The target was a DUF7674 domain-containing protein from Candidatus Methanoperedens nitroreducens.

Target sequence: MIYCEIVNILLGRFPHYLASSEIEHCDFDLPHVVYANFGRYFNRIVSEANNPISNPEIVEICKFLDEMAVSEDKNVVDLLGAGFFEAVISDKKPTVEKSLKTLNALLHEDAKRVLKQVAE

Starting antibody Fv, numbered sequentially along each chain: VH: DVKLVESGGGLVKPGGSLKLSCAASGFTFSYYAMSWVRQTPEKRLEWVAIIFGDGDTKYYSDSVKGRFTISRDNAKNTLYLQMSSLKSEDTAMYYCTRPNFGGKYSFGMDYWGQGTSVTVSS VL: DIQMTQSPASLSASVGETVTITCRASGNIKNFLAWYQQKQGKSPQLLVYNANKLADGVPSRFSGSGSGTQYSLKINSLQPEDFGSYYCQHGGGFPLTFGGGTKLEIK

Computed backbone of the complex, before any changes:
């Protein structure tokens, strides 16, 4: 993954996000804004899911986050932390707890390391 | 280099069917949404359909909804348009396009194929 | 749905002149707009993206501007290779919509 394509890759892979209310106010020029709103989208679909770890879209999002975490482009890894994970943890306590539980269950170690750095 | 090559156009009678193909190369196909745009004989450009990298999420213009099906085969780097119940208004040059939603080339279609011609006539 | 109204529909100009083509959106499109050039017998090519950014290889005599509902493409010091058709397009939502086009002809 490379930073200059990262917004286009996200929206090409998760079209339900492109159709979502979270993206209606998104500034597509700023990758951190797009990925912060993706974090809010993630929190919403996790909060609505009865069993998030078996939800196909949530599983695919976590696979995508794992791909970001192992990118050779440092700006992609920074976006994962400062964009997506910071938005996830900046919500109401019950929502954040459910999302962190889901992420810890589904992410591989490289992405979990980025998450731990943001959560501390 | 990014390359998009359409095929499958031709002459067809009203009510007929036709399947267009677009061979893509030079980029990671599964990471991008792909789109069909047509140009009418009056030279108007009309967006037809889009399919996202998951192969499942699709949007259609109202003029083709229910008659056309967009699909992709990510293993073959190929985009398709299955056209059914064709009308004379569907006569156009059909372009395979790569839309962007952010970053470089954002909110534009950065690559267009050369097009394949579809004529719907009695 | 966003409708794009492009004007003029046709334009005659001489080499060396400056021309301006406009697009009006039926609602605020937040610079989610592209301009295309189409030369006779060719497919469209991306000219301007994100309302005001030039695609690679586009001469600096082209410029895009605007905000909200009003957008313009300006061609300074018109060259012979600039004659053809121009289209604006809203790309930030569905349906994706094009302006009606502007045919630019040599006077």
């Amino acid at each position: 993954m490379i930073y200059c394509e990262i917004v286009n890759i996200l929206l090409g892979r998760f079209p339900h996000y492109l159709a979502s209310s979270e993206i209606e106010h998104c500034d597509f020029d700023l990758p951190h804004v797009v990925y912060a709103n993706f974090g809010r989208y993630f929190n919403r679909i996790v909060s609505e899911a009865n069993n998030p770890i078996s939800n196909p879209e949530i599983v695919e999002i976590c696979k995508f986050l794992d791909e970001m975490a192992v990118s050779e482009d440092k700006n992609v890894v920074d976006l994962l932390g400062a964009g997506f994970f910071e938005a996830v943890i900046s919500d109401k306590k019950p929502t954040v707890e459910k999302s962190l539980k889901t992420l810890n269950a589904l992410l591989h170690e490289d992405a979990k390391r980025v998450l731990k750095q943001v959560a501390e | 280099d990014v390359k998009l090559v359409e095929s499958g156009g031709g002459l067809v009678k009203p009510g007929g069917s036709l399947k267009l193909s677009c061979a893509a190369s030079g980029f990671t196909f599964s990471y991008y949404a792909m789109s069909w745009v047509r140009q009418t004989p009056e030279k108007r450009l009309e967006w037809v359909a889009i399919i996202f990298g998951d192969g499942d999420t699709k949007y259609y213009s109202d003029s083709v909804k229910g008659r056309f099906t967009i699909s992709r085969d990510n293993a073959k780097n190929t985009l398709y348009l299955q056209m059914s119940s064709l009308k004379s208004e569907d006569t156009a040059m059909y372009y395979c396009t790569r839309p962007n939603f952010g970053g470089k080339y954002s909110f534009g279609m950065d690559y267009w194929g050369q097009g394949t011609s579809v004529t719907v006539s009695s | 749905d966003i409708q794009m109204t492009q004007s003029p529909a046709s334009l005659s100009a001489s080499v060396g002149e400056t021309v301006t083509i406009t697009c009006r959106a039926s609602g605020n499109i937040k610079n989610f707009l592209a301009w295309y050039q189409q030369k006779q017998g060719k497919s469209p090519q991306l000219l301007v993206y994100n309302a005001n950014k030039l695609a690679d290889g586009v001469p600096s005599r082209f410029s895009g501007s605007g905000s909200g509902t009003q957008y313009s493409l300006k061609i300074n010091s018109l060259q012979p290779e600039d004659f053809g058709s121009y289209y604006c397009q809203h790309g930030g939502g569905f349906p994706l919509t094009f302006g009606g086009g502007t045919k630019l002809e040599i006077k």

All structures and binding outcomes described here are computational predictions, and none was measured in the laboratory.

## Variant 1: all three heavy loops

H:Tyr31→Ser + H:Gly53→His + H:Phe101→Met + H:Phe107→Trp was predicted to impair binding severely relative to the starting design, the first incumbent. (H: and L: mark the antibody's heavy and light chains, and unprefixed residues belong to the target.)

In the incumbent, H:Tyr31 of CDR-H1 rested on Ile9, and H:Gly53 of CDR-H2 made a backbone-to-backbone hydrogen bond with Gly12. In CDR-H3, H:Phe101 lay against Leu11 and Leu18 while its backbone bonded to Asn8, and H:Phe107 met Phe28. The variant could not be placed reliably on the target, so its contacts were unknown. Serine may have given up useful surface, or histidine may have crowded the close backbone approach, but neither was tested alone.

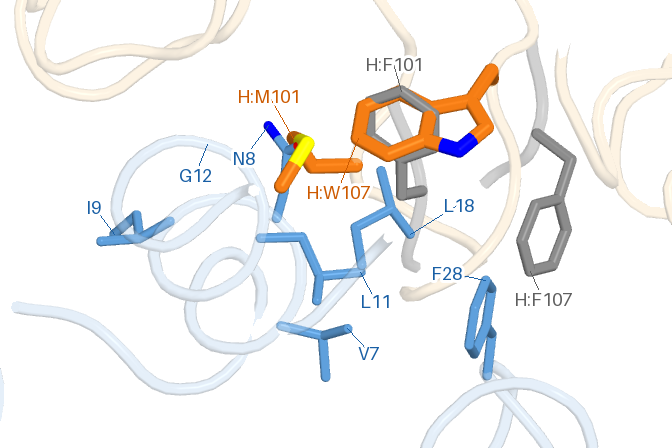
H:Phe101→Met and H:Phe107→Trp laid onto the earlier pose near Asn8, Leu11, Leu18 and Phe28, with old side chains gray, new ones orange and target residues blue. Here and below, any dashes link polar atoms that lie close in one sampled model; the discussion ignores those that don't recur across predictions.

## Variant 2: heavy and light chains together

The predicted effect of H:Ala33→Asn + H:Gly103→Tyr + H:Ser106→Asn + L:Phe32→Leu was strongly negative, and the incumbent stayed.

The heavy-chain positions had been marginal: H:Ala33 grazed Gly12, H:Gly103 brushed Cys4, Val7 and Phe28, and H:Ser106 just reached Asp29. L:Phe32, in CDR-L1, had sat firmly against Phe28. No dependable pose emerged for the variant. Enlarging small residues near the target and removing an aromatic partner of Phe28 were both plausible costs.

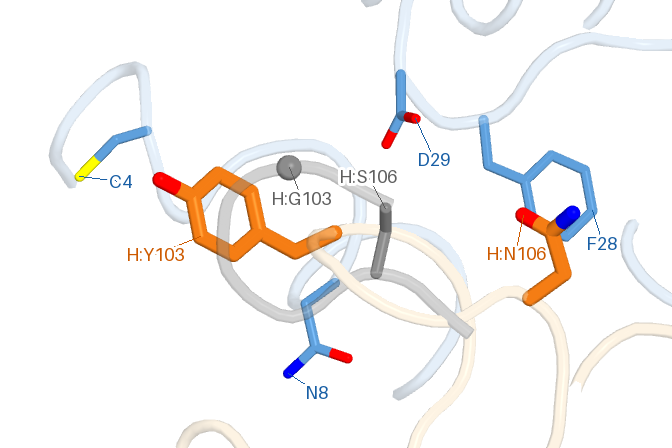
H:Gly103→Tyr and H:Ser106→Asn, shown with Cys4, Asn8, Phe28 and Asp29.

## Variant 3: positions facing Glu5 and Pro15

H:Tyr32→Asn + H:Asp54→Pro + H:Thr57→Leu + H:Ser106→Asp underperformed badly in silico and was discarded.

H:Tyr32 had hydrogen-bonded to Glu5 and leaned on Asn8, while H:Asp54 and H:Thr57 both contacted Pro15. The new binding mode was too uncertain to interpret. On chemical grounds, asparagine might have been too short to reach Glu5, proline could have strained CDR-H2, and H:Asp106 risked repulsion from Asp29.

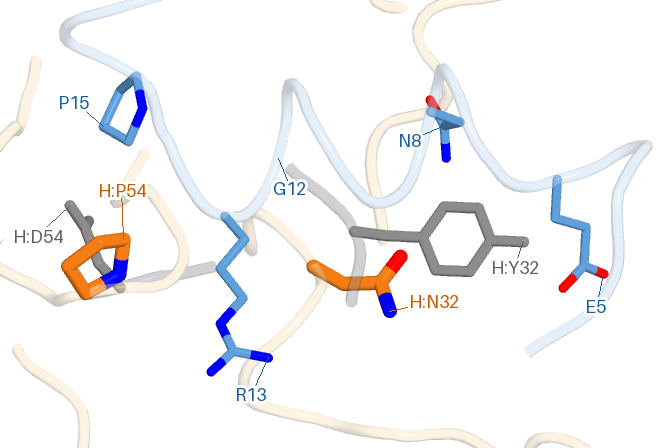
H:Asp54→Pro and H:Tyr32→Asn, shown with Glu5, Asn8, Gly12, Arg13 and Pro15.

## Variant 4: glycines in and out

H:Tyr31→Gly + H:Gly53→Ser + H:Thr57→Val + H:Gly103→Ile was expected to reduce affinity sharply, leaving the starting design in place.

Again the complex could not be modelled with confidence. The mutations removed the ring that covered Ile9, added a side chain where the backbone approached Gly12, took away a hydroxyl beside Pro15 and put a branched residue near Phe28. Their individual effects could not be separated.

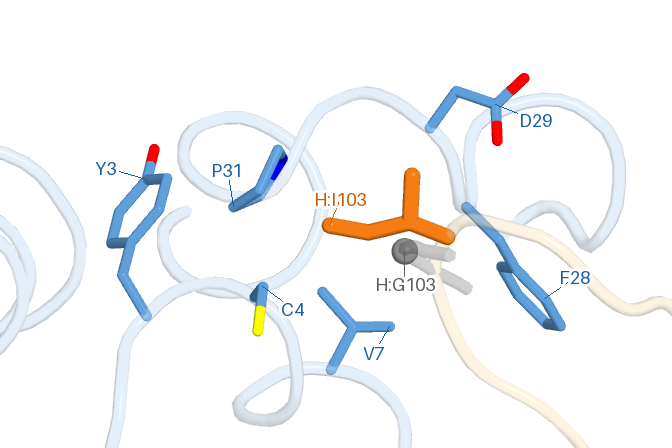
H:Gly103→Ile, shown with Tyr3, Cys4, Val7, Phe28, Asp29 and Pro31.

## Variant 5: a charge in CDR-H3

On its own, H:Gly103→Lys was computed to be unfavorable and was not kept.

The glycine's light contacts with Cys4, Val7 and Phe28 disappeared, and the lysine found no consistent partner. Asn8 also lost its hydrogen bond to H:Asn100 and gained one to the backbone of H:Gly102. This suggested that the loop had shifted, with the new charge earning nothing in return.

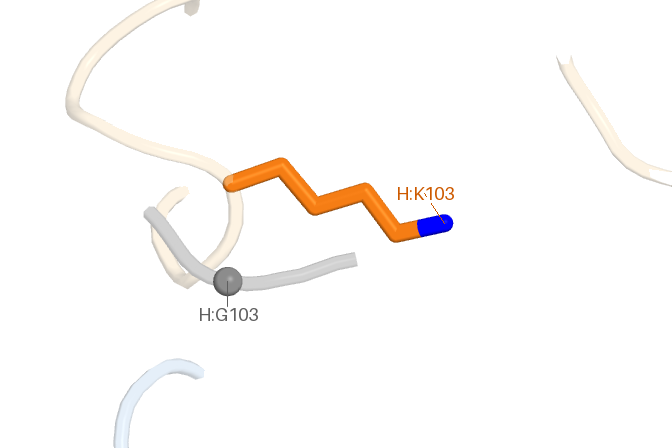
H:Gly103→Lys, with the old binder laid onto the new pose and no target residue near enough to be drawn.

## Variant 6: aromatic positions

For H:Tyr31→Asp + H:Phe52→Asp + H:Phe101→Ile + H:Phe107→Ile, the predicted effect was heavily negative, so the incumbent remained.

H:Phe52 had covered Gly12, Pro15 and Leu18, a nonpolar helical surface where a carboxylate would be poorly accommodated. The other rings had served Ile9, Leu11, Leu18 and Phe28. With no trustworthy pose for the variant, the loss of hydrophobic coverage was a reasonable explanation, though no single mutation could be blamed.

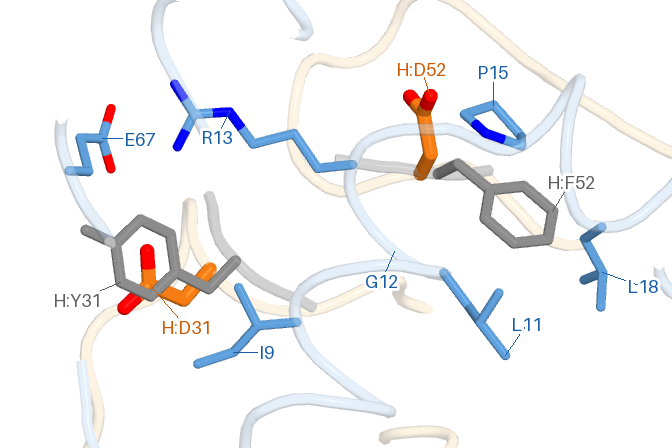
H:Tyr31→Asp and H:Phe52→Asp laid onto the earlier pose near Ile9, Gly12, Pro15, Leu18 and Glu67.

## Variant 7: a charge in CDR-H1

H:Ser30→Arg was predicted to improve binding greatly and became the new incumbent.

The serine had made no lasting contact with the target. Arginine, longer and positively charged, formed a salt bridge with Glu67, and the neighboring H:Tyr31 gained contact with Phe64. The mutation thus recruited an unused position without sacrificing an existing partner, and the ion pair probably helped settle CDR-H1 against these helical residues.

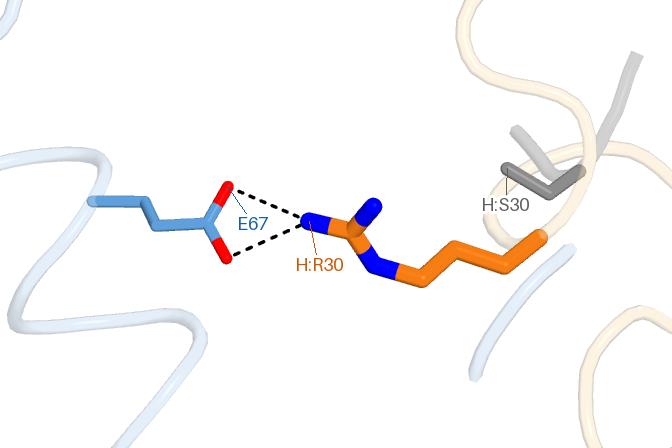
H:Ser30→Arg, shown with Glu67.

## Variant 8: a ring in CDR-H2

Against the H:Arg30 incumbent, H:Thr57→Phe was computed to be highly unfavorable and was dropped.

Phenylalanine kept the threonine's contact with Pro15 and added His16, but CDR-H1 suffered. H:Tyr31 lost Phe64 and a backbone hydrogen bond with Arg13, and H:Tyr32 lost its contact with Ile9. H:Asp54 also came close to the like-charged Glu60. The ring apparently shifted the binder, showing how a local gain can be outweighed elsewhere.

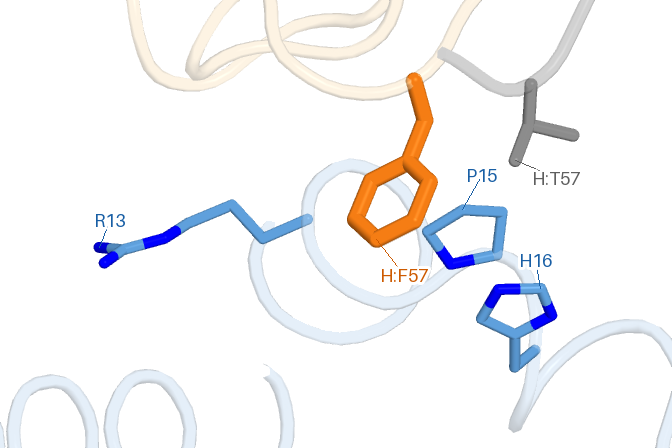
H:Thr57→Phe, shown with Arg13, Pro15 and His16.

## Variant 9: a polar side chain in CDR-H1

H:Ala33→Gln underperformed the incumbent by a wide margin in silico and was set aside.

Where alanine had only skimmed Gly12, glutamine made a hydrogen bond to Asn8. However, H:Tyr31 again lost both Phe64 and its backbone bond with Arg13. Making room for the longer side chain probably displaced the loop, a reading also consistent with the asparagine in variant 2.

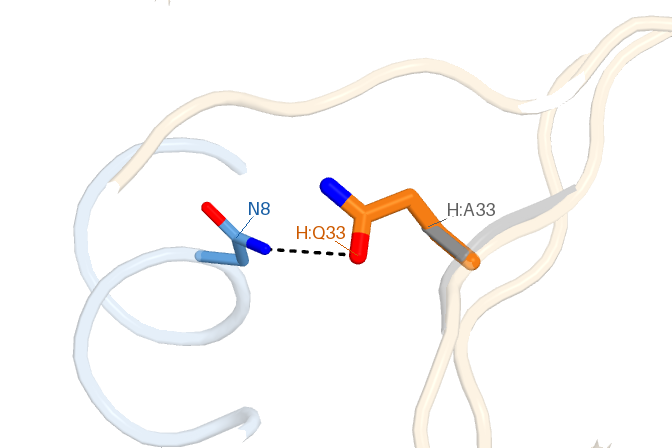
H:Ala33→Gln, shown with Asn8 and with the old binder laid onto the new pose.

## Variant 10: remodelling CDR-H3

H:Asn100→His + H:Phe101→Ile + H:Gly103→Lys + H:Tyr105→Asp was expected to enhance affinity, and the whole set joined H:Arg30 in a new incumbent.

H:Ile101 preserved the backbone bond to Asn8 and the contacts with Leu11 and Leu18, and it also reached Phe28. H:His100 gave up the asparagine's hydrogen bond and only grazed Asn8. H:Lys103 brushed Phe28, whereas the glycine had also brushed Val7 and Asp29. Position H:105 had no stable contact before or after.

The branched isoleucine may have fitted the hydrophobic patch better, but the credit belonged to the combination. H:Ile101 had appeared in the unfavorable variant 6, and H:Lys103 had been unfavorable alone in the starting design, so surrounding residues evidently mattered.

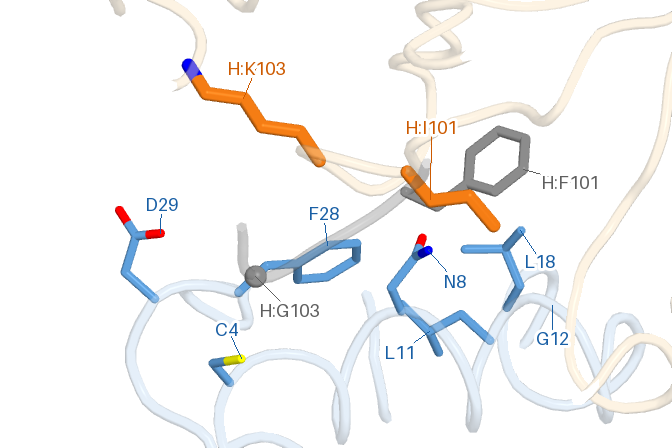
H:Phe101→Ile and H:Gly103→Lys, shown with Asn8, Leu11, Leu18, Phe28 and Asp29.

## Variant 11: glycine in CDR-H2

The predicted effect of H:Asp54→Gly on this incumbent was strongly negative, and the aspartate was retained.

Aspartate had rested against Pro15, while glycine lost that contact and only just reached Arg13. Removing the side chain likely uncovered part of the proline and may have loosened the loop.

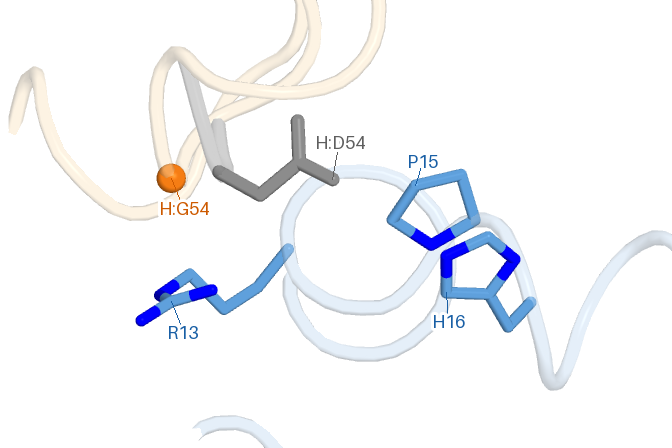
H:Asp54→Gly, shown with Arg13, Pro15 and His16.

## Variant 12: the base of CDR-H3

H:Arg98→Glu was predicted to impair binding substantially and was not adopted.

The arginine had made only slight contact with Glu5, and glutamate made no consistent contact at all. Further along the loop, H:Lys104 lost its packing against Ala19. So small a direct contact hardly explained the penalty. Reversing the charge near Glu5 may have been repulsive, or the arginine may have supported the loop's shape.

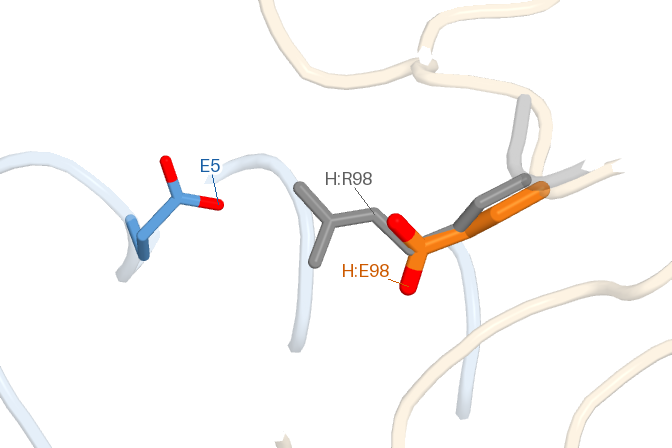
H:Arg98→Glu, shown with Glu5.

## Variant 13: an acid in CDR-H1

H:Tyr31→Glu was expected to reduce affinity drastically, so the incumbent stood.

By this stage the tyrosine nestled against Met1, Ile9, Phe64 and Glu67, hydrogen-bonded to Glu67, and made a backbone-to-backbone bond with Arg13. The glutamate variant had no reliable pose. It probably failed to cover the nonpolar residues while bringing a negative charge beside Glu67.

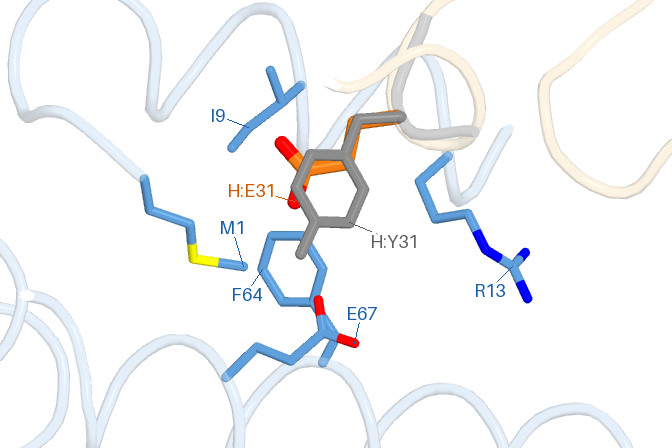
H:Tyr31→Glu laid onto the earlier pose, with Met1, Ile9, Arg13, Phe64 and Glu67.

## Variant 14: hydrophobic contact positions

H:Tyr31→Phe + H:Phe52→Val + H:Ile101→Lys + H:Lys103→Leu fell far short of the incumbent in silico and was rejected.

Its placement on the target was unresolved. Phenylalanine lacked the hydroxyl available to bond with Glu67, and valine offered less cover for Gly12, Pro15 and Leu18. Lysine brought a charge to the position facing Leu11, Leu18 and Phe28, while H:103 had only been grazing Phe28. Several of these mutations could have contributed.

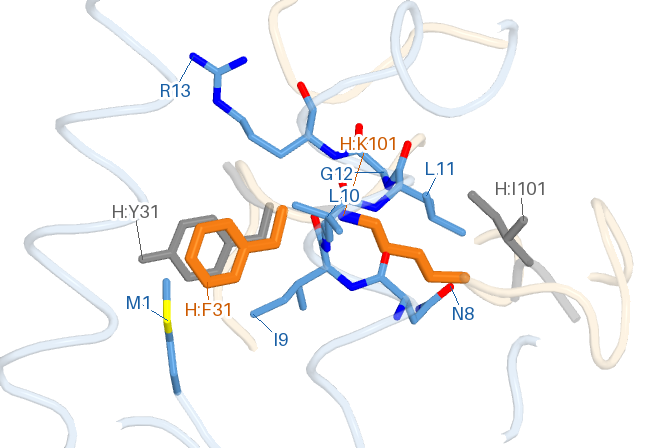
H:Tyr31→Phe and H:Ile101→Lys laid onto the earlier pose near Met1, Asn8, Ile9, Leu11 and Arg13.

## Variant 15: conservative substitutions

H:Tyr32→Phe + H:Thr57→Ala + H:Gly102→Ala + H:Lys103→Arg was computed to be very unfavorable, and the incumbent was unchanged.

Most contacts survived: H:Phe32 still met Ile9, H:Ala57 still met Pro15, and H:Ala102 and H:Arg103 brushed Phe28 as their predecessors had. The visible loss was the hydrogen bond from H:Tyr32 to Glu5. That made the tyrosine hydroxyl the leading suspect, although no variant isolated it.

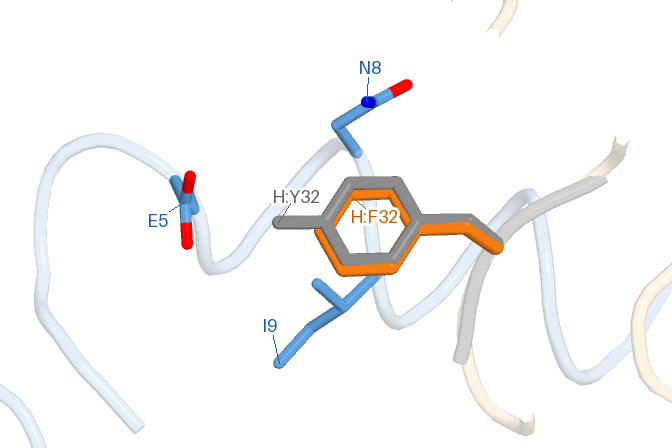
H:Tyr32→Phe, shown with Glu5, Asn8 and Ile9.

## The final design

The best design was variant 10, carrying H:Ser30→Arg + H:Asn100→His + H:Phe101→Ile + H:Gly103→Lys + H:Tyr105→Asp. It was predicted to bind far better than the starting design, with a confidently modelled interface.

Final sequence: VH: DVKLVESGGGLVKPGGSLKLSCAASGFTFRYYAMSWVRQTPEKRLEWVAIIFGDGDTKYYSDSVKGRFTISRDNAKNTLYLQMSSLKSEDTAMYYCTRPHIGKKDSFGMDYWGQGTSVTVSS VL: DIQMTQSPASLSASVGETVTITCRASGNIKNFLAWYQQKQGKSPQLLVYNANKLADGVPSRFSGSGSGTQYSLKINSLQPEDFGSYYCQHGGGFPLTFGGGTKLEIK

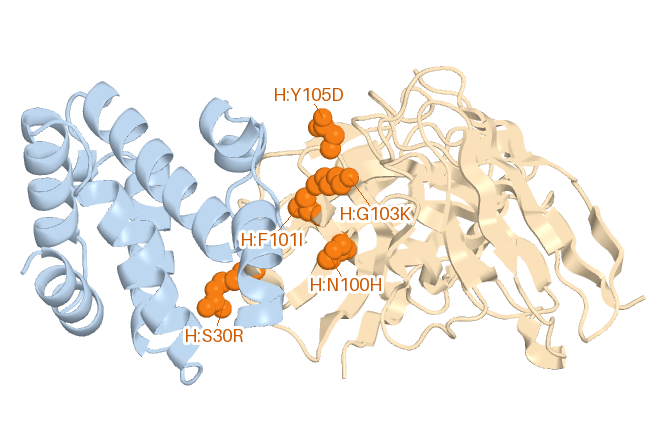
The whole final complex, with the target pale blue, the binder pale orange and the side chains that differ from the start as orange spheres.

## What this target wants

The predictions favored a binder that covered the helical surface from Glu5 to Leu18 with hydrophobic side chains and met the nearby acids with positive charges or hydroxyls. In CDR-H1, that meant arginine at H:30 for Glu67, tyrosine at H:31 for Met1, Ile9, Phe64 and Glu67, and tyrosine at H:32 for Glu5 and Ile9. In CDR-H2, it meant phenylalanine at H:52 over Gly12, Pro15 and Leu18, glycine at H:53 for the close backbone bond, and the modestly sized H:Asp54 and H:Thr57 against Pro15.

In CDR-H3, the favored design had a hydrophobic residue at H:101, facing Leu11, Leu18 and Phe28 with its backbone bonded to Asn8. H:Phe107 added cover for Leu18, and H:Lys104 lay along Ala19 and Ile23 while bonding to the Ser20 backbone. L:Lys53 formed a salt bridge with Asp29. Neither of these lysines was varied.

The predictions disfavored acids at H:31 and H:98, larger residues at H:33, a bulky ring at H:57 and removal of the H:54 side chain. Variants that replaced several aromatic contact residues at once also fared poorly. Above all, the models favored adding a contact from an unused position while leaving H:Tyr31 seated on the target.